Tuning a minibinder against a winged helix-turn-helix regulator

The target was a winged helix-turn-helix transcriptional regulator from Rhizobiaceae, or possibly one domain of it.

Target sequence: MNEASRECLEQAPCACLKTDYPVSFAIFALARSHRAKAATMLADIGLFPGQEILLMQLAEQDGKPQKSLCESIGLDHSTVAKSVARLERDGLIERRKCPEDGRVSQVHLTIRGREMTDAIARVWADLERQTVRDLTAEERERLIAVTKKILRNTAPPAEEDDAGVCATLSTLA

Its site comprised a helical stretch from Arg32 to Asp44, a loop carrying Gly46, Leu47, Phe48 and Pro49, nearby Gln51, and a charged helical face bearing Lys82, Arg86, Arg89 and Asp90. The binder, 74 residues long, met this surface with two helices and the loop between them.

Starting binder: GGSLEVGEDALKFTIENEEEGLRVIFEVPKKLSLQEKYAEIKQVFTQVAAKNPDYDYEKIEDMYDMAADLVEAQ

Predicted starting complex, target first:
């Protein structure tokens, strides 16, 4: 009987945010709700949030050096090493030494890892379908367009190449 | 910290993370293979993460590591 006890302070009251800053509240509530739904669906296939990103990188290009994963995901080496060790313990990946340079570790999906990437794809397809339920095509297009405008308004001024930022944001909630 | 009590048919875990104020108590059948035990333990902690979206997921993953380490030492 698994029971988590809550000793942490609750987050600041949402009533002021909803009333006084309705767009900020909508963004916060939507992101939190969508993330929680994704976490539930990933848990049903036995994954912590964030693990799906690393596995899908390997589905795209198997056998990546661990350094290459760090660059693709935008995380430091120690964080990626921890994730790789966990996924290897789980039997989803395995590390192999590069035959040309024994100092380089290459990360490969196992058979179970490849099956998991298929399951991840089904989770994301189902999540997308649930997310857009009862939205018209016009509403979906408007949501994407408005979101892009907001992202431009809130983007940091220094980095305009979104590839690194997207990888960083995809690692944890 | 974590502890493991070996029962007749089950391994009983108590896993705590004082930083998050979280204690998880659960059982895993003894007859499972090591890989199956990892899967059972992982299912417990992925569900904890799903039910607690405001927690730091890495801290919950660390709790999984503690439980998995205990069964490996068994």
């Amino acid at each position: 009987m698994n029971e988590a006890s809550r000793e942490c302070l609750e987050q600041a009251p949402c009533a002021c945010l909803k009333t006084d800053y309705p767009v900020s509240f909508a963004i916060f509530a939507l992101a939190r709700s969508h993330r929680a739904k994704a976490a539930t669906m990933l848990a049903d296939i036995g994954l912590f949030p964030g693990q799906e990103i690393l596995l899908m990188q390997l589905a795209e290009q198997d056998g990546k050096p661990q350094k290459s994963l760090c660059e693709s995901i935008g995380l430091d080496h120690s964080t990626v090493a921890k994730s790789v060790a966990r996924l290897e313990r789980d039997g989803l990946i395995e590390r192999r030494k590069c035959p040309e340079d024994g100092r380089v570790s290459q990360v490969h999906l196992t058979i179970r890892g490849r099956e998991m990437t298929d399951a991840i794809a089904r989770v994301w397809a189902d999540l997308e379908r649930q997310t857009v339920r009862d939205l018209t095509a016009e509403e979906r297009e408007r949501l994407i367009a408005v979101t892009k405008k907001i992202l431009r308004n809130t983007a940091p001024p220094a980095e305009e190449d979104d590839a690194g930022v997207c990888a960083t944001l995809s690692t944890l909630a | 910290g974590g502890s493991l009590e070996v029962g007749e048919d089950a391994l009983k875990f108590t896993i705590e993370n004082e930083e998050e104020g979280l204690r998880v108590i659960f059982e895993v059948p003894k007859k499972l293979s090591l890989q199956e035990k990892y899967a059972e333990i992982k299912q417990v902690f992925t569900q904890v993460a799903a039910k607690n979206p405001d927690y730091d997921y890495e801290k919950i993953e660390d709790m999984y590591d503690m439980a998995a380490d205990l069964v490996e030492a068994q």

All structures and binding effects described here, however plausible, were computed rather than measured. Each mutant was built on the running best and compared with it, and every swap was in the binder.

Mutant 1. Leu22 to Ile left computed binding about the same. Position 22 lay in a strand, and neither side chain touched the target steadily, so exchanging these similar hydrophobic residues probably altered little. The starting design remained the running best.

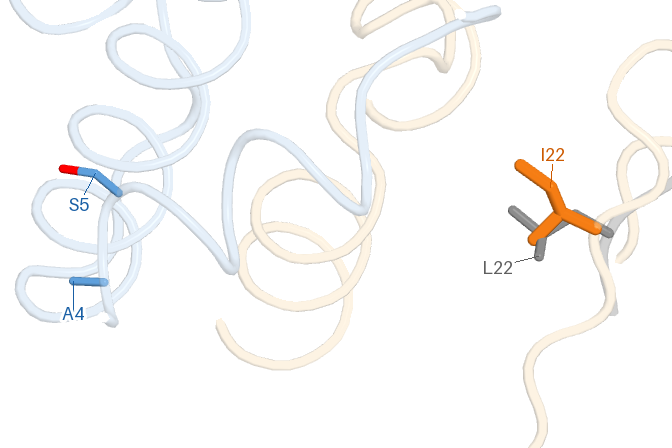
Leu22 to Ile with target Ala4 and Ser5, showing the old side chain in gray, the new in orange and target residues in blue. In every panel, a dashed line is a polar contact in that particular model; the text goes by what most predictions agree on, which may be fewer bonds.

Mutant 2. With Gln43 to Leu, Val44 to Gln, Asn52 to Val and Glu61 to Tyr, predicted affinity decreased sharply. No reliable bound arrangement emerged. Gln43 had hydrogen-bonded to the backbone of target Ala43, and Glu61 had rested on target Phe48 and formed a salt bridge with Arg86. Val44 and Asn52 had lacked lasting contacts. No single swap could be blamed, and all were dropped.

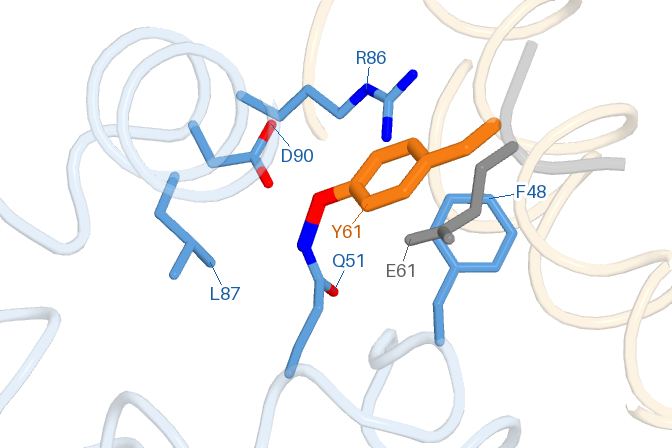
Glu61 to Tyr, with target Phe48, Gln51, Arg86 and Asp90.

Mutant 3. Leu22 to Phe, Phe26 to Asn, Ala50 to Glu and Tyr57 to Gln were together predicted to be harmless. The strand positions, 22 and 26, stayed off the interface. Glu50 hydrogen-bonded to target Thr40, and the first helix gained bonds to the backbone of target Ala43 and Asp44. However, Gln57 lost the tyrosine's contact with target Pro49, Gln35 lost its bonds to the target backbone, and Asp54 parted from target Arg32. Gains and losses may have cancelled, and the running best was unchanged.

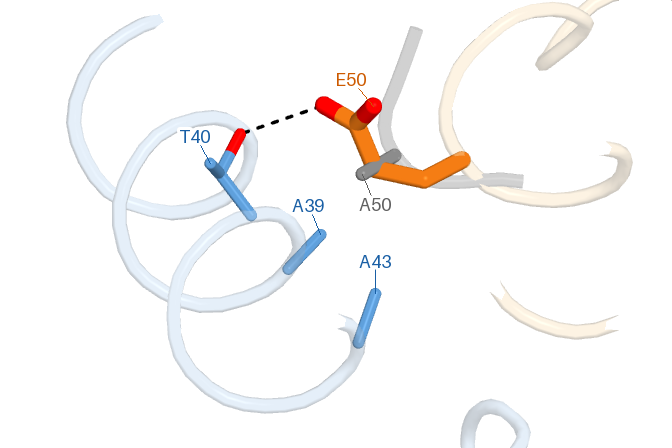
Ala50 to Glu, with target Ala39, Thr40 and Ala43.

Mutant 4. Phe26 to Glu, Lys42 to Gln, Val44 to Ala and Asn52 to Asp made a mutant far inferior by the score. Its placement on the target was uncertain. Of the replaced residues, only Lys42, in the first helix, had engaged the target steadily, hydrogen-bonding to the Gly46 backbone and Gln51, leaning on Phe48 and pairing with Asp90. Shorter, neutral glutamine cannot form that salt bridge, a likely cost, although the other swaps could have disturbed the fold. None was kept.

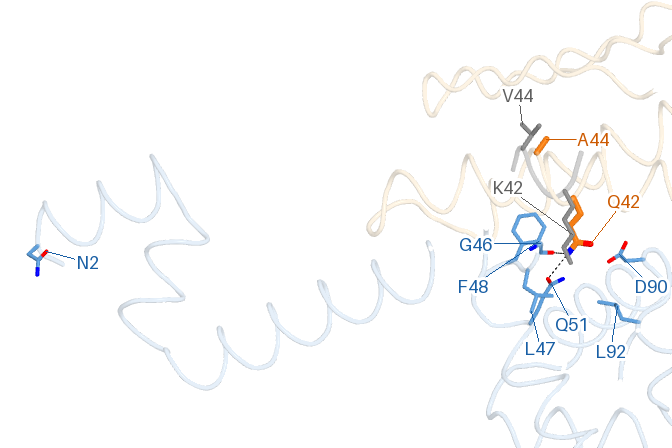
Lys42 to Gln and Val44 to Ala, with target Gly46, Phe48, Gln51 and Asp90.

Mutant 5. Asp62 to Leu barely changed predicted affinity. From the second helix, the aspartate had formed salt bridges with target Lys82 and Arg86, whereas leucine only grazed Arg86. Binder Asp65 also lost its bridge to target Arg89. Exposed salt bridges often contribute little because water competes for the charges, which may explain this tolerance. Asp62 stayed.

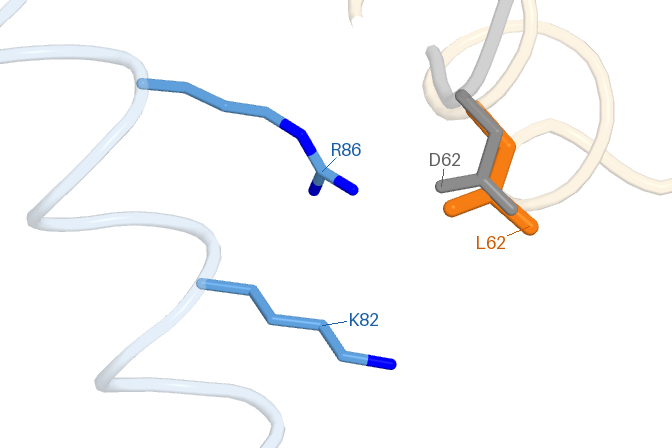
Asp62 to Leu, with target Lys82 and Arg86.

Mutant 6. Leu22 to Phe, Thr46 to Ala, Asp62 to Asn and Tyr64 to Phe were predicted to diminish binding greatly. The complex could not be modelled with confidence. Thr46 had nestled against target Ala43, Leu47 and Phe48, and alanine would fill less of that space. Phenylalanine lacks the hydroxyl with which Tyr64 had bonded to target Asp90. Changes at 22 and 62 had been tolerated earlier, so suspicion fell on 46 and 64, without proof. The set was discarded.

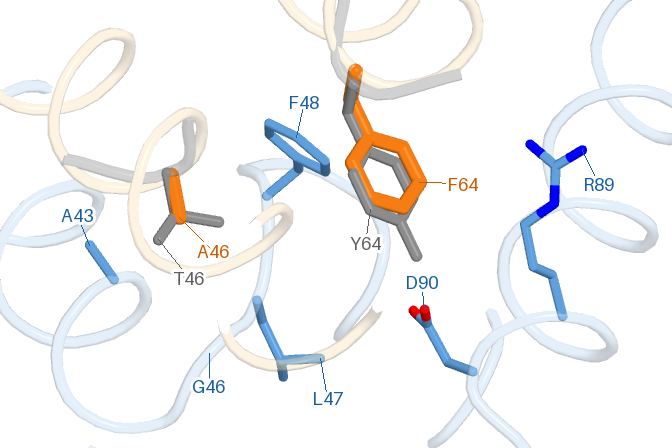
Thr46 to Ala and Tyr64 to Phe, with target Ala43, Leu47, Phe48 and Asp90.

Mutant 7. With Phe45 to Leu, computed binding went up. Both side chains reached from the first helix to target Phe48, but with leucine, binder Ala49 and Ile60 joined them there, while minor contacts shifted elsewhere. The smaller residue seemingly let its neighbors close around the target's ring. This became the running best.

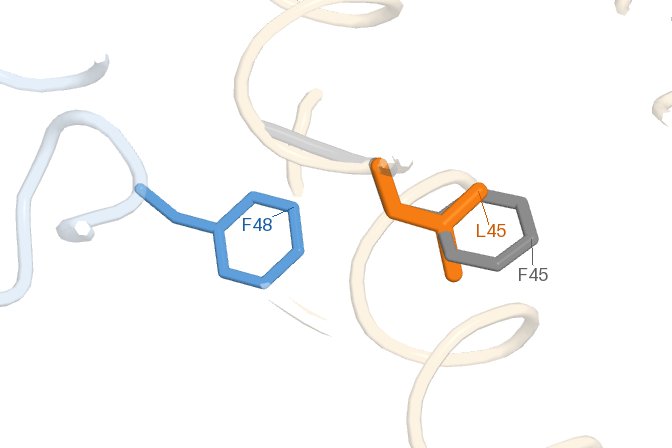
Phe45 to Leu, with target Phe48.

Mutant 8. Glu61 to Gln was predicted to boost binding. Glutamine preserved the packing against target Phe48 and Arg86 but gave up the salt bridge to that arginine. A neutral group of similar size may be cheaper to shield from water beside an aromatic ring, especially with other binder acids serving Arg86. Gln61 was carried forward.

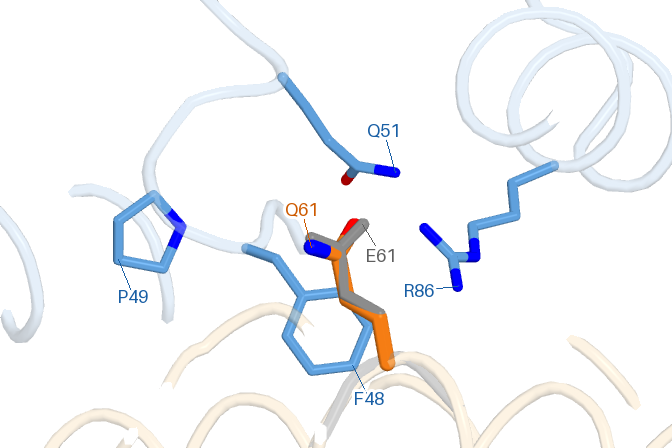
Glu61 to Gln, with target Phe48, Pro49, Gln51 and Arg86.

Mutant 9. Leu45 to Phe, a reversion, was predicted to be harmful. Phenylalanine still touched target Phe48, but binder Ala49 and Ile60 no longer did. This mirrored mutant 7 and suggested that, in these surroundings, the bulkier side chain hindered its neighbors. Leu45 remained in the running best.

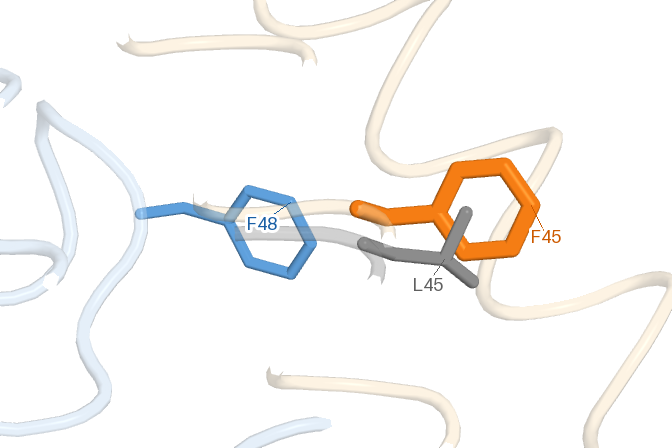
Leu45 to Phe, with target Phe48.

Mutant 10. After Lys42 to Met, Thr46 to Ile, Ile60 to Val and Asp65 to Val, computed binding went down steeply. No dependable docking was found. Methionine could not reproduce the lysine's polar bonds, nor valine the salt bridge from Asp65 to target Arg86, and positions 46 and 60 both changed size beside target Phe48. The causes could not be separated, and nothing was retained.

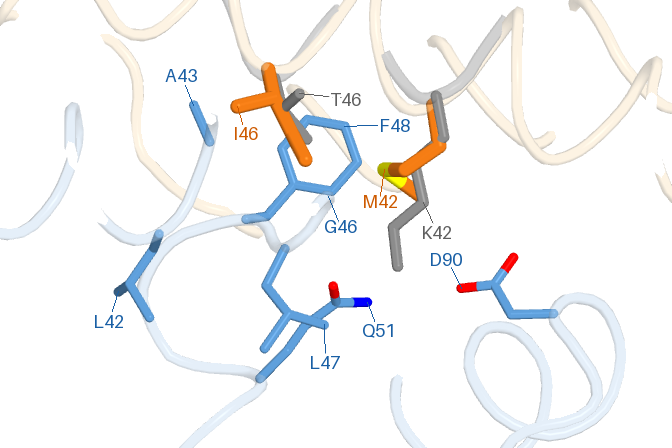
Lys42 to Met and Thr46 to Ile, overlaid on the earlier design's pose, with target Gly46, Phe48, Gln51 and Asp90.

Mutant 11. Ile25 to Val, Leu45 to Phe, Thr46 to Val and Glu72 to Lys gave a design superior by the score. Val46 kept the threonine's contacts and added target Gly46, and binder Gln43 picked up a bond to the backbone of target Ala43. Valine has threonine's shape with a methyl replacing the hydroxyl, which plausibly suited this nonpolar patch, though it was never tested alone. Val25 stayed off the interface, Lys72 gave up the salt bridge to target Arg89, and Ile60 again left target Phe48. Since Phe45 alone had been unfavorable, the other swaps apparently outweighed or removed its cost. All were carried forward.

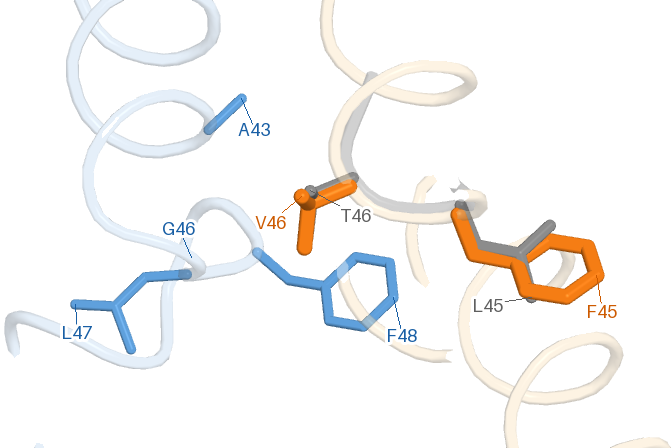
Thr46 to Val and Leu45 to Phe, with target Ala43, Gly46, Leu47 and Phe48.

Mutant 12. Gln35 to Asp, Gln43 to Phe, Gln47 to Ile and Tyr64 to Glu were predicted to be very harmful. Both glutamines at 35 and 43 lost their bonds to the target backbone, though Phe43 touched target Gly46, and Ile47 made no lasting contact. Glu64 paired with target Arg89 but no longer covered Phe48, and it put a negative charge near Asp90, the tyrosine's former hydrogen-bond partner. Binder Phe45 also left target Phe48 as Ile60 returned. Repulsion and lost packing were plausible causes, and the set was rejected.

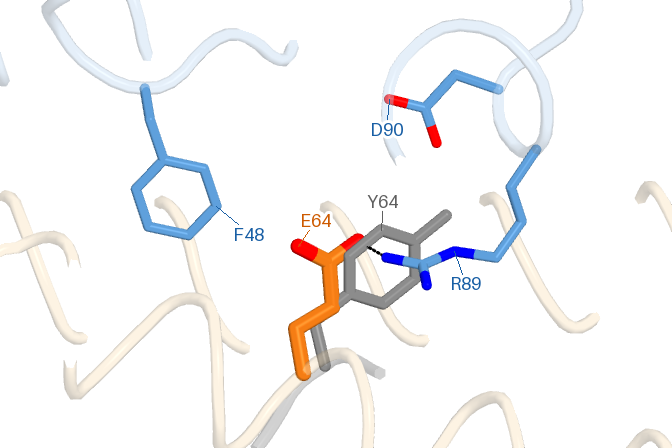
Tyr64 to Glu, with target Phe48, Arg89 and Asp90.

Mutant 13. With Gln43 to Asn, Phe45 to Met, Tyr55 to Ala and Tyr57 to Ser, predicted affinity increased. Met45 maintained contact with target Phe48, and binder Gln61 gained a hydrogen bond to target Arg86. Asn43 lost the bond to the target backbone, Ser57 only brushed target Phe48 and Pro49, and loop position 55 stayed clear of the target. Flexible methionine may have fitted more easily than a ring, echoing leucine, but no swap could be credited individually. This became the running best.

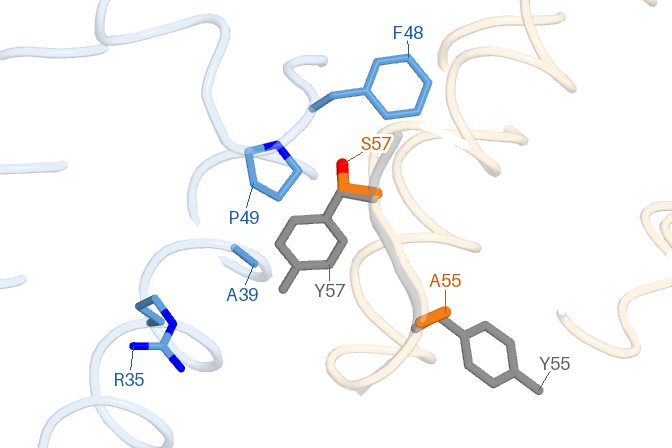
Tyr57 to Ser and Tyr55 to Ala, with target Arg35, Ala39, Phe48 and Pro49.

Mutant 14. Ala68 to Val was predicted to be neutral. Either residue, late in the second helix, lay against target Arg89, and binder Ser57 settled onto target Pro49. The extra bulk apparently offered little, so Ala68 stayed.

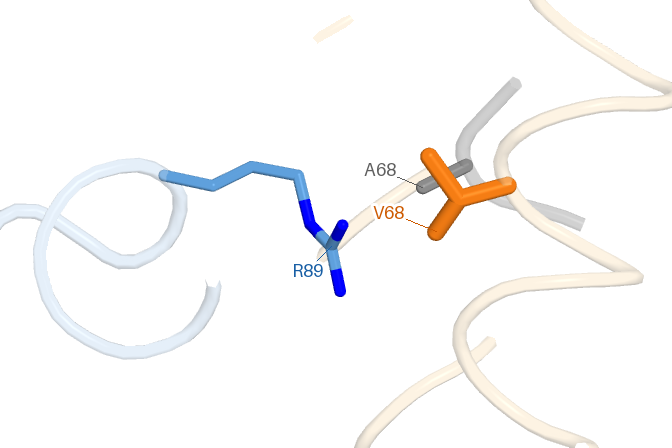
Ala68 to Val, with target Arg89.

Mutant 15. Lys42 to Leu sent computed binding far down. Leucine still touched target Phe48 but lost the hydrogen bonds to the Gly46 backbone and Gln51 and the salt bridge to Asp90. Made alone, this swap implied that the lysine's charged tip mattered greatly, consistent with mutants 4 and 10. Lys42 was retained.

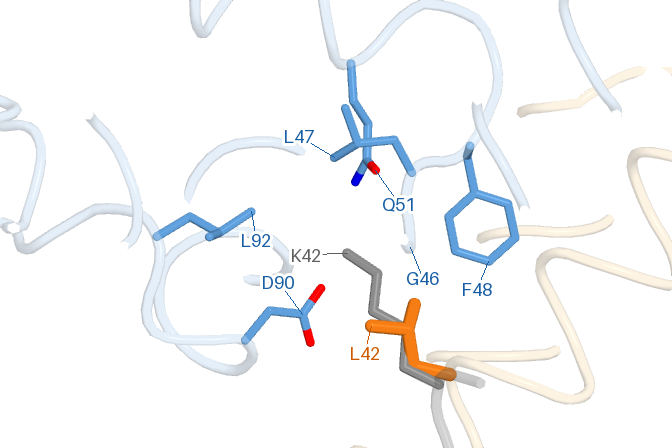
Lys42 to Leu, with target Gly46, Phe48, Gln51 and Asp90.

Mutant 16. Gln35 to Asn was neither superior nor inferior by the score. By now the glutamine, in the first helix, only skimmed target Arg89, and the shorter asparagine made no steady contact. There was probably little to lose, and the running best stood.

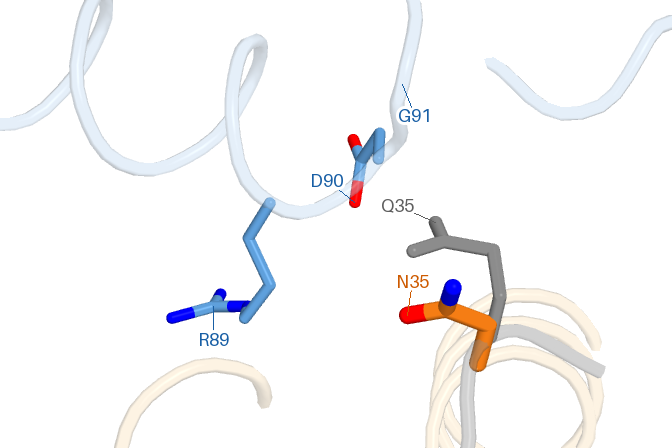
Gln35 to Asn, with target Arg89, Asp90 and Gly91.

The overall best was mutant 13, with a confidently modelled interface and predicted binding far above the start. It carried Ile25 to Val, Gln43 to Asn, Phe45 to Met, Thr46 to Val, Tyr55 to Ala, Tyr57 to Ser, Glu61 to Gln and Glu72 to Lys.

Final binder: GGSLEVGEDALKFTIENEEEGLRVVFEVPKKLSLQEKYAEIKNVMVQVAAKNPDADSEKIQDMYDMAADLVKAQ

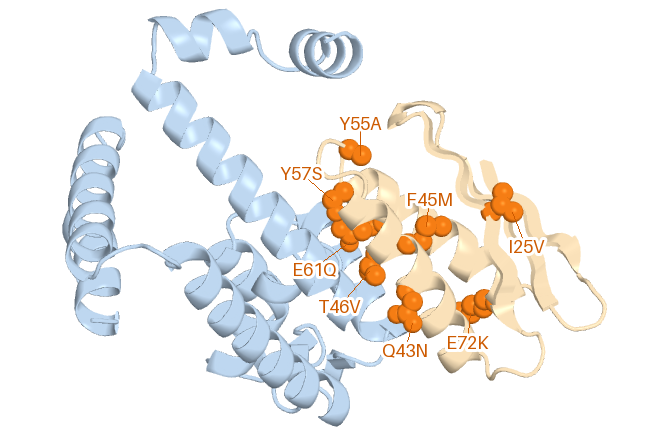
The final complex, with the target pale blue, the binder pale orange and side chains differing from the start as orange spheres.

The predictions favored a binder that surrounded target Phe48 while satisfying the polar groups beside it. The clearest requirement was lysine at binder position 42, reaching target Gly46, Gln51 and Asp90. Position 45 suited a nonaromatic hydrophobic residue, leucine or possibly methionine, and position 61 suited neutral glutamine over glutamate. Evidence from combined swaps also supported compact valine at 46 and tyrosine at 64, whose ring met target Phe48 and Arg89 while its hydroxyl bonded to Asp90.

Around this core, binder Asp54, Glu58, Asp62 and Asp65 complemented target Arg32, Lys82, Arg86 and Arg89, although not every salt bridge was needed, and positions 35, 62 and 68 tolerated the single swaps tried. The predictions argued against removing the charge at 42 and, less firmly, against placing an acid at 64 beside target Asp90 or changing several residues around target Phe48 in ways that strip their polar bonds.